Designing a nanobody against bacterial ferredoxin-thioredoxin reductase

Target, ferredoxin-thioredoxin reductase: MNTEKPMLYALSTCSHCKSTKKLLNDCNVEYDYVEVDDLEGEERKAILEDIKALNPRCSFPTIKIKDTVIVGYKEKEIKAALGITE

Starting nanobody, numbered sequentially along its chain: EVQLVESGGGVVQPGGSLRLSCAASGFTFSNNPMYWYRQAAGIERELIAAILSFGRTYYVDSVKGRFTISRDNSENTMYLQMNSLRAEDTGLYYCARLDPRSSRDPGGGPKFSWGQGTLVTVSS

A model of the two together, with the target as the first chain:
């Protein structure tokens, strides 16, 4: 299956990250995610650099939907990137 | 299913160069950071370089200035150009992808998917 899923970069304790997950779940959207606090050492460093390339502030949540990157919990922008109108 | 296949390893003299390739399939290559690891005999695998989804690169200090990681998203291939090779660079070189957690199976990740490795021997 070649369907591209949203990619969510998160921290496990971040409230806005939880809100983003809830939004995606409520919209029945399957997504992939990485909780950066699950990683350590050089792997965490590398992932943080990837996040900085998308979001220079390296803040959470950061979600990539196709070619669109959304920083923070922004319901309207996230729905628009998913192609959901309301 | 994720598949990673390394190639380009061989025997080279100190100061020489090799270019490794990693052919990838089973995922959207362009959206994934990719990694090179190496493993010397009797030692745990160590991360040496990463190339991020937008092309930024990361190197550990021991290879900075000598190794260059790159990717060709149209060919689903990652490369490692290794210059100024030293005896301590001898080892099995792996490409890797960090498999993310899935909203459908949050207990299933994160974990790494690995290739089979390609052997690099730096010997006079």
């Amino acid at each position: 299956m070649n369907t591209e899923k949203p990619m969510l970069y998160a921290l496990s304790t971040c409230s806005h990250c939880k809100s983003t997950k809830k939004l995606l779940n409520d919209c029945n959207v399957e997504y992939d995610y990485v909780e950066v606090d699950d990683l350590e050492g050089e792997e965490r460093k590398a992932i943080l650099e990837d996040i900085k390339a998308l979001n220079p502030r390296c803040s959470f949540p950061t979600i990539k939907i196709k070619d669109t990157v959304i920083v923070g919990y922004k319901e309207k922008e996230i729905k628009a990137a998913l192609g959901i109108t309301e | 299913e994720v598949q990673l296949v390394e190639s380009g390893g061989g025997v080279v003299q100190p100061g020489g160069s090799l270019r490794l390739s990693c052919a990838a399939s089973g995922f959207t290559f362009s959206n994934n950071p990719m990694y090179w690891y190496r493993q010397a005999a009797g030692i745990e695998r160590e991360l040496i370089a990463a190339i991020l989804s937008f092309g930024r690169t990361y190197y550990v200090d021991s290879v900075k200035g000598r190794f260059t990681i790159s990717r060709d998203n149209s060919e689903n291939t990652m490369y490692l150009q290794m210059n100024s090779l030293r005896a301590e660079d001898t080892g099995l070189y792996y490409c890797a992808r960090l498999d993310p957690r899935s909203s459908r199976d949050p207990g299933g990740g994160p974990k790494f998917s690995w290739g089979q490795g390609t052997l690099v021997t730096v010997s006079s």

All structures and binding outcomes here are computed predictions, not experimental measurements.

Q: What do Asn31Lys and Pro33His, both in CDR1, do to the starting design?

A: The variant ranks far lower, so the start remains the working design. Asn31 hydrogen-bonds to target Glu4 and Lys64, and Pro33 rests against target Asp50. The variant cannot be placed reliably, leaving its new contacts unknown.

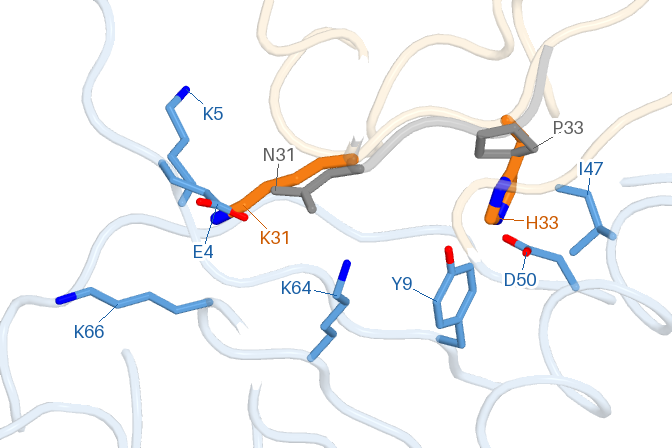
Asn31Lys and Pro33His overlaid on the earlier pose, with old side chains gray, new ones orange and target residues, including Glu4, Asp50 and Lys64, blue. Here and below, any dashes link polar atoms that lie close in one sampled model; some don't hold up in repeat predictions, and the text doesn't count them.

Q: How about Phe54Trp in CDR2 with Ser103Tyr in CDR3?

A: Predicted affinity falls, and neither is kept. Phe54 lies against target Leu54 and Lys64, while Ser103 hydrogen-bonds to the backbone of target Tyr31 through both backbone and side chain. Larger rings may crowd these sites, though the new pose is uncertain.

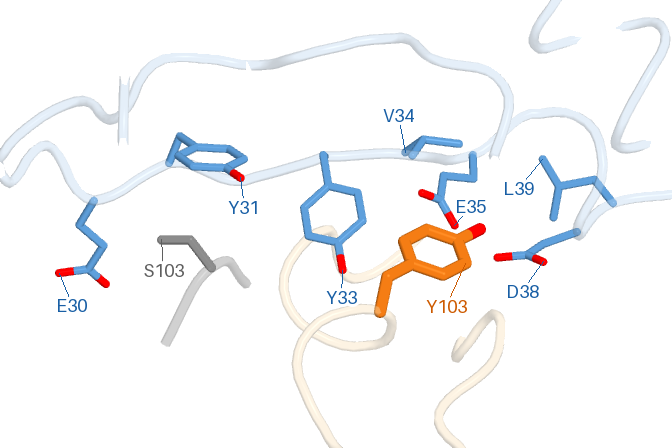
Ser103Tyr overlaid on the earlier pose, with target Tyr31 and Tyr33.

Q: What if CDR2 takes Phe54Ser and Arg56Ser?

A: The ranking is essentially unchanged, and the working design stays. Phe54's packing and Arg56's contact with target Ala53 give way to glancing touches, suggesting that neither large side chain is essential at this stage.

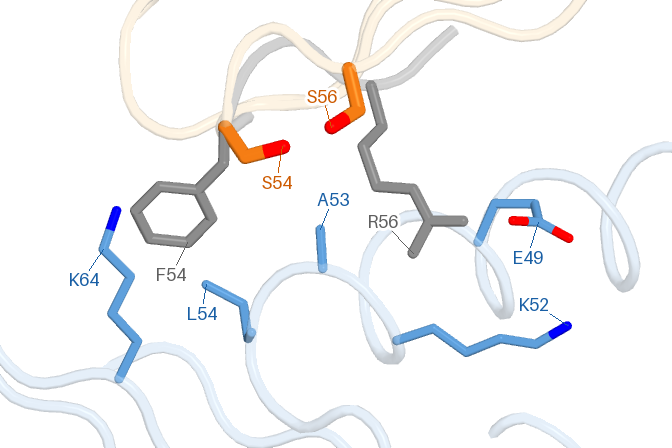
Phe54Ser and Arg56Ser with target Ala53, Leu54 and Lys64.

Q: How do Ser53Lys and Phe54Trp in CDR2 fare with Ser102Tyr in CDR3?

A: This is a much poorer predicted binder and is dropped. Ser53 hydrogen-bonds to target Asp50, and Ser102 skims the target around Tyr31. Every replacement adds bulk, but without a dependable pose the cause stays open.

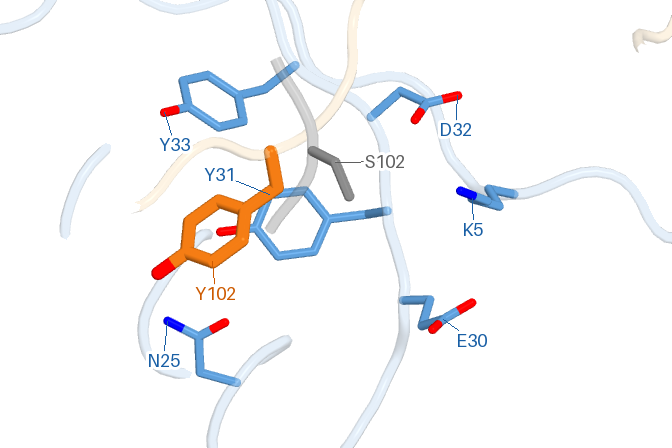
Ser102Tyr with target Lys5, Glu30 and Tyr31.

Q: What follows from Ser30Arg in CDR1 and Leu52Phe in CDR2?

A: The modelled interaction gets stronger, and this becomes the working design. Where Ser30 has no steady partner, Arg30 forms a salt bridge with target Glu4. Phe52 keeps leucine's contacts with target Glu49 and Asp50 and adds Ala46 on the same helix. The charge pair, the broader ring or both may contribute.

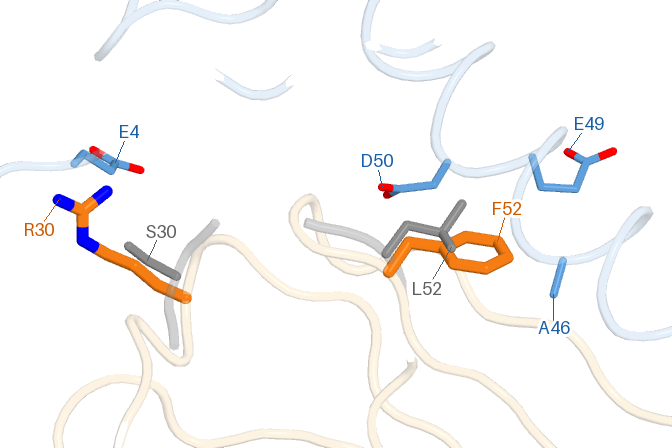
Leu52Phe and Ser30Arg with target Glu4, Ala46, Glu49 and Asp50.

Q: Where does Phe52Lys in CDR2 with Ser103Phe in CDR3 rank?

A: Far lower, so both are discarded. No clear pose emerges, but lysine gives up the ring covering the target helix, and phenylalanine lacks the hydroxyl that bonds to target Tyr31.

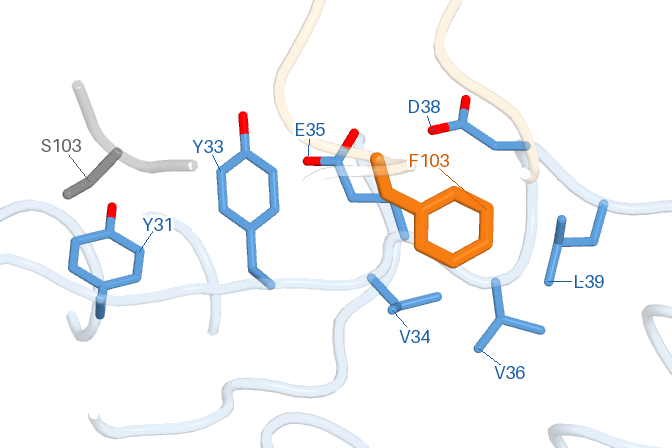
Ser103Phe overlaid on the earlier pose, with target Tyr31 and Tyr33.

Q: And Ser53Asn with Ser103Ala, in the same loops?

A: By the model, the variant is far less likely to bind, and it is set aside. Ser53 has no steady contact by now, whereas Ser103 still bonds to target Tyr31. Alanine adds no bulk, so the missing hydroxyl may matter, although the pose is unreliable and asparagine could also interfere.

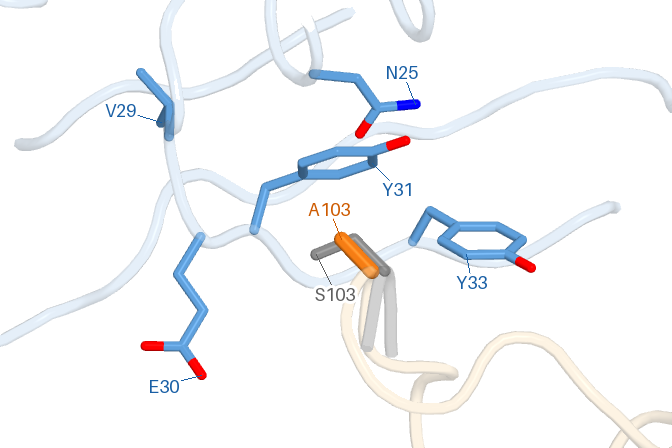
Ser103Ala with target Glu30, Tyr31 and Tyr33.

Q: What happens with Arg30Ser in CDR1 plus Leu98Pro and Ser102Asp in CDR3?

A: Predicted affinity falls sharply, and none is kept. Serine cannot make Arg30's salt bridge. Proline might distort the loop where Leu98 grazes target Leu39, and aspartate might repel target Glu30 and Asp32, but no trustworthy pose confirms this.

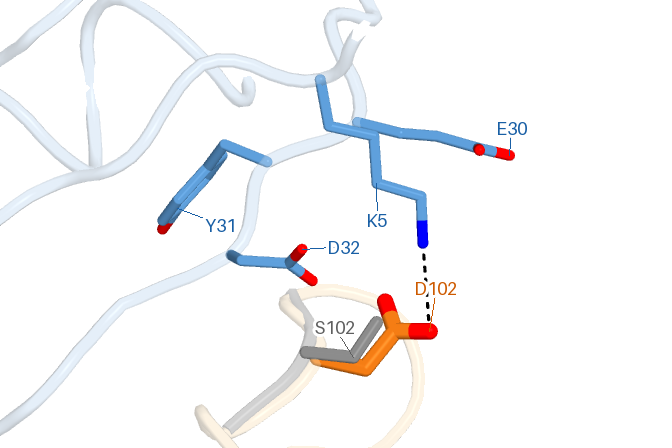
Ser102Asp with target Lys5, Glu30 and Asp32.

Q: What about Arg56Ser in CDR2 plus Leu98Phe and Gly107Asp in CDR3?

A: This is a much better predicted binder and becomes the working design. Phe98 presses against target Val34 and Leu39, a hydrophobic patch that leucine hardly reaches. Ser56 gives up the salt bridge Arg56 has by now formed with target Glu49, binder Asn31 loses its bond to target Glu4, and position 107 still has no steady contact. Fuller hydrophobic packing plausibly outweighs the losses, though no variant isolates it.

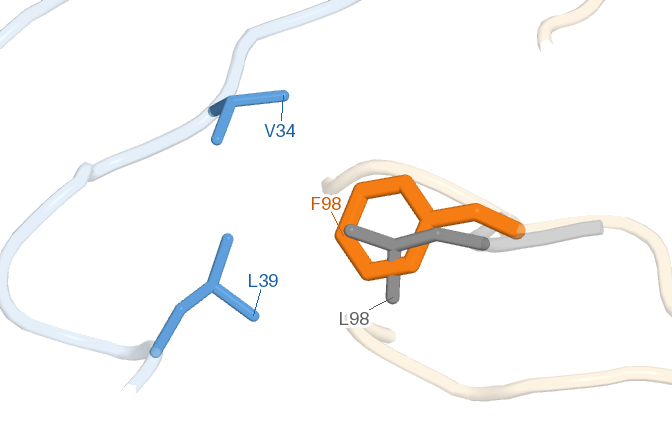
Leu98Phe with target Val34 and Leu39.

Q: How does the design respond to Tyr35Arg in CDR1 and Phe98His in CDR3?

A: The modelled interaction gets much weaker, and both are rejected. Tyr35 brushes target Ala46 and Ile47, and Phe98 covers the hydrophobic patch. Charged or polar groups probably suit these surfaces poorly, though their placement is unresolved.

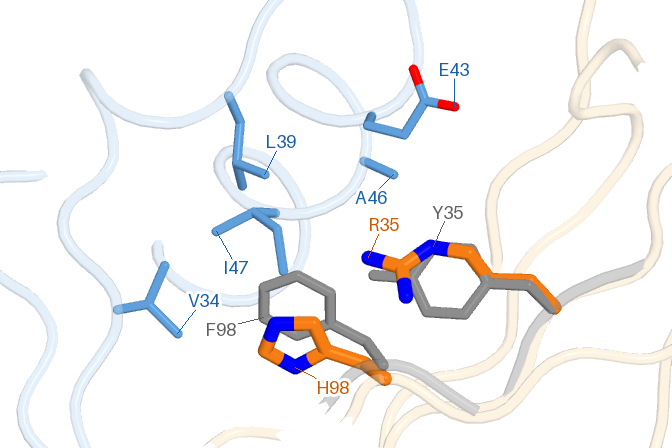
Phe98His and Tyr35Arg overlaid on the earlier pose, with target Val34, Leu39 and Ile47.

Q: Suppose CDR3 takes Pro100Trp, Ser103Met and Pro106Val?

A: The variant ranks far lower and is dropped. Pro100 fits against target Met7 and Asp32, and Pro106 grazes target Tyr33. Removing both rigid prolines and Ser103's hydroxyl may loosen the loop, but the new contacts cannot be read.

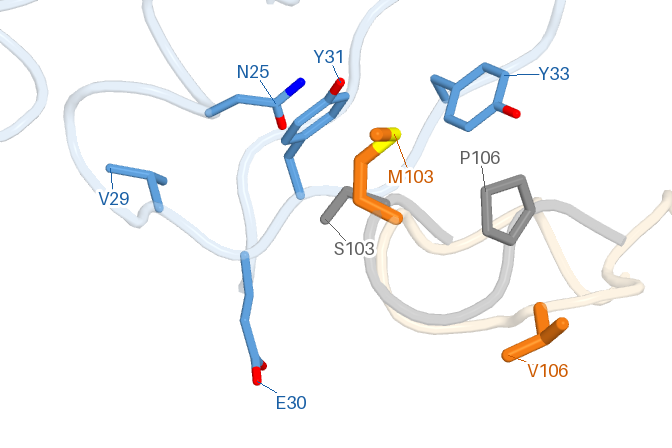
Ser103Met and Pro106Val with target Tyr31 and Tyr33.

Q: What comes of Phe52Tyr in CDR2 with Ser103Asp in CDR3?

A: Predicted affinity falls steeply, so the working design stands. Phe52 sits on target Ala46 and Asp50, where an added hydroxyl may not fit. Aspartate's charged side chain cannot donate a hydrogen bond to target Tyr31 as serine's can. Lacking a settled pose, either explanation is tentative.

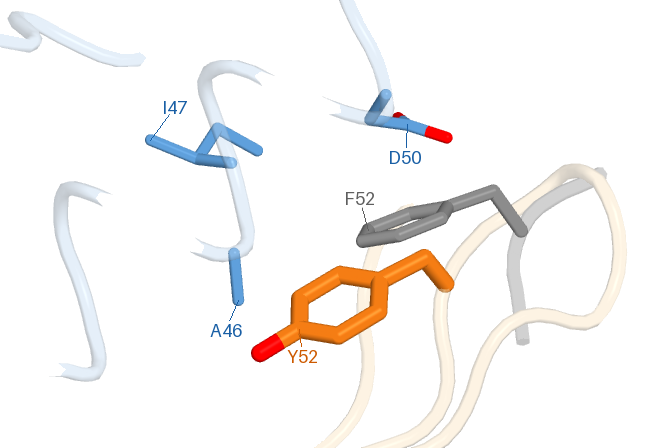
Phe52Tyr with target Ala46, Ile47 and Asp50.

Q: How do Asn31Gln, Tyr58His and Ser103Phe, one in each CDR, perform?

A: They make a far poorer predicted binder and are discarded. Asn31 now hardly meets the target, but Tyr58 hydrogen-bonds to target Glu42 and lies along Lys45, Ala46 and Glu49. Replacing it together with Ser103 may disturb two anchors, although the resulting pose is doubtful.

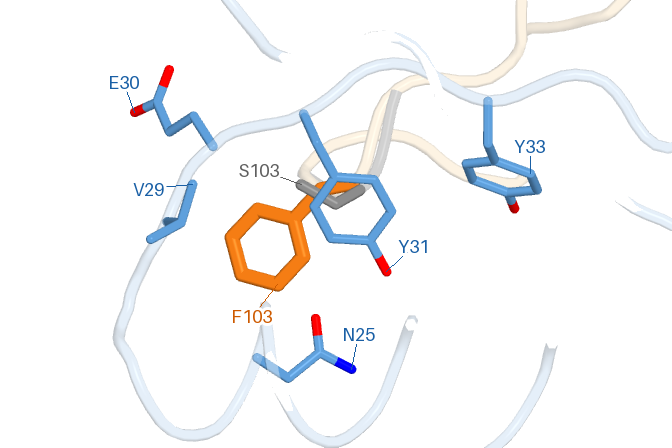
Ser103Phe with target Asn25, Tyr31 and Tyr33.

Q: What is the effect of Tyr35Glu in CDR1 and Phe98Tyr in CDR3?

A: Binding becomes much less likely, by the model, and neither is kept. The variant has no convincing placement. It again brings charge toward target Ala46 and Ile47 and polarity toward Val34 and Leu39, consistent with a nonpolar preference at one site or both.

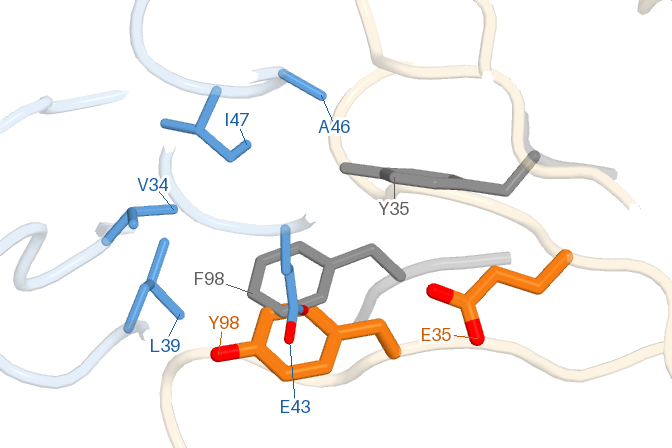
Phe98Tyr and Tyr35Glu with target Val34, Leu39 and Ile47.

Q: What if CDR1 takes Phe29Ile and Pro33Met?

A: Predicted affinity rises, and both join the working design. Pro33 no longer makes steady contact, whereas Met33 reaches target Met7, Tyr9 and Ile47. Its long, flexible side chain seems to suit this hydrophobic surface, even as binder Phe98 loses target Val34. Neither residue at 29 holds a contact, but an indirect effect remains possible.

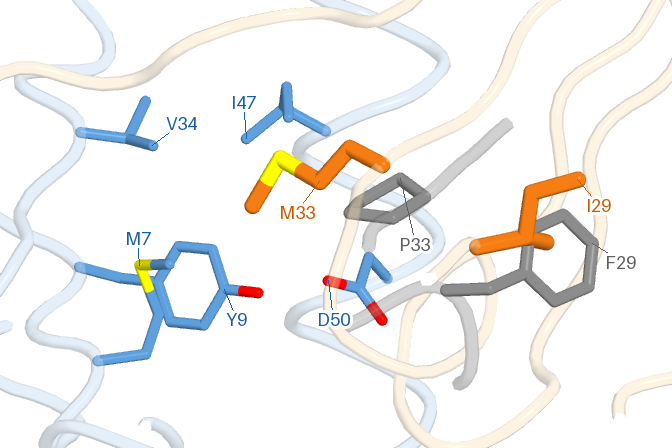
Pro33Met and Phe29Ile with target Met7, Tyr9 and Ile47.

Q: Where do Asn32Ala, Phe54Ser and Gly108Glu, spread across the three CDRs, leave the design?

A: It ranks lower, and they are not retained. Ser54 loses the ring's packing against target Leu54 and Lys64, while positions 32 and 108 lack steady contacts before and after. Binder Met33 also loses target Tyr9 and Ile47, and framework Tyr37 moves its hydrogen bond from target Glu43 to the Glu42 backbone. Since Phe54Ser is tolerated earlier, its cost may depend on context, or the other mutations may be responsible.

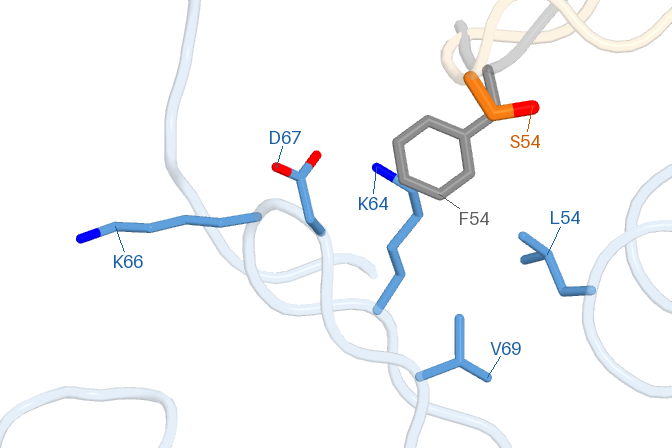
Phe54Ser with target Leu54 and Lys64.

Q: How about Phe52Thr in CDR2 with Arg101Ser in CDR3?

A: The modelled interaction gets far weaker, and both are dropped. Thr52 keeps target Asp50 but loses Ala46 and Ile47. Ser101 preserves the backbone bond and packing with target Tyr33 but loses the salt bridge to Asp38. Binder Met33 also leaves target Met7 and Tyr9. The shorter side chains apparently lack the reach these sites need.

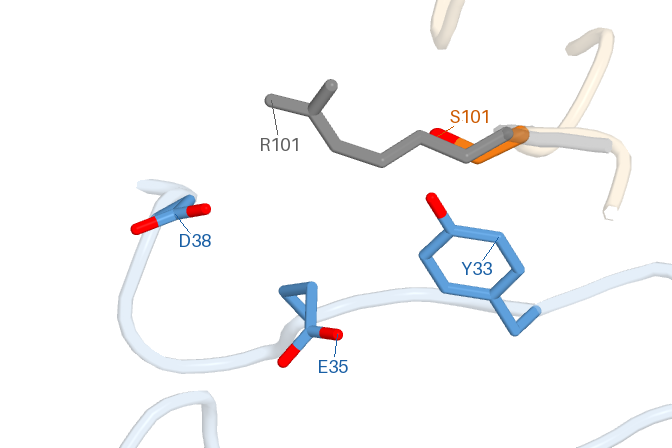
Arg101Ser with target Tyr33, Glu35 and Asp38.

Q: What do Ala50Val, Phe54Leu and Tyr58Phe do within CDR2?

A: The variant ranks much lower and is set aside. Valine adds bulk where Ala50 skims target Ala46, leucine replaces the ring against target Leu54, and Phe58 lacks the hydroxyl that bonds to target Glu42. The pose is too uncertain to show which matters.

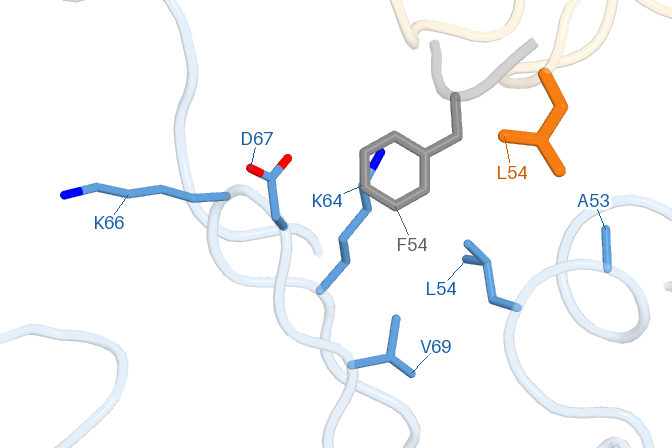
Phe54Leu with target Ala53, Leu54 and Lys64.

The best design overall carries Phe29Ile, Ser30Arg, Pro33Met, Leu52Phe, Arg56Ser, Leu98Phe and Gly107Asp. It ranks far higher than the start, with a confidently predicted interface.

Final sequence: EVQLVESGGGVVQPGGSLRLSCAASGFTIRNNMMYWYRQAAGIERELIAAIFSFGSTYYVDSVKGRFTISRDNSENTMYLQMNSLRAEDTGLYYCARFDPRSSRDPDGGPKFSWGQGTLVTVSS

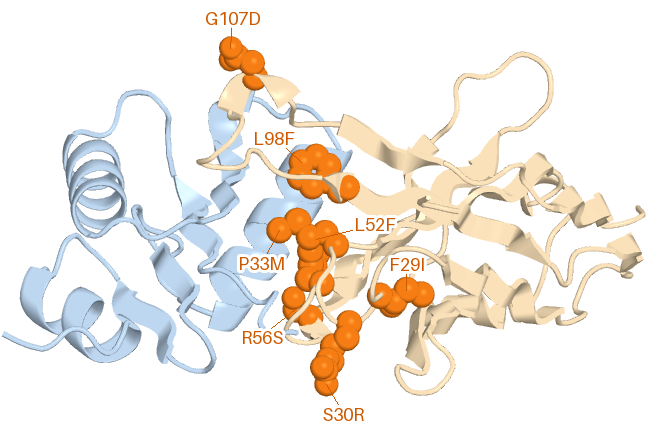
The final complex, with the target pale blue, the binder pale orange and side chains that differ from the start as orange spheres.

Against this target, the predictions favor substantial nonpolar side chains at three binder positions: Met33 against target Met7, Tyr9 and Ile47, Phe52 against target Ala46, Ile47 and Asp50, and Phe98 against target Leu39. Binder Pro100 and Phe54 add packing, though the evidence for Phe54 is mixed.

They also favor polar partners for the target's acidic residues. Binder Tyr37, Ser56 and Tyr58 hydrogen-bond to target Glu43, Asp50 and Glu42 respectively, while binder Arg101 and Arg104 form salt bridges with target Asp38 and Glu30. CDR3 pairs backbone to backbone with target Tyr33 and Tyr31 through Arg101 and Ser103, and every variant replacing that small, hydroxyl-bearing serine ranks lower.

The predictions disfavor charge at binder position 35, polar residues at 52 or 98, and loss of the Tyr58 hydroxyl or the Arg101 charge. Because the mutations always arrive in groups, each of these preferences remains an inference.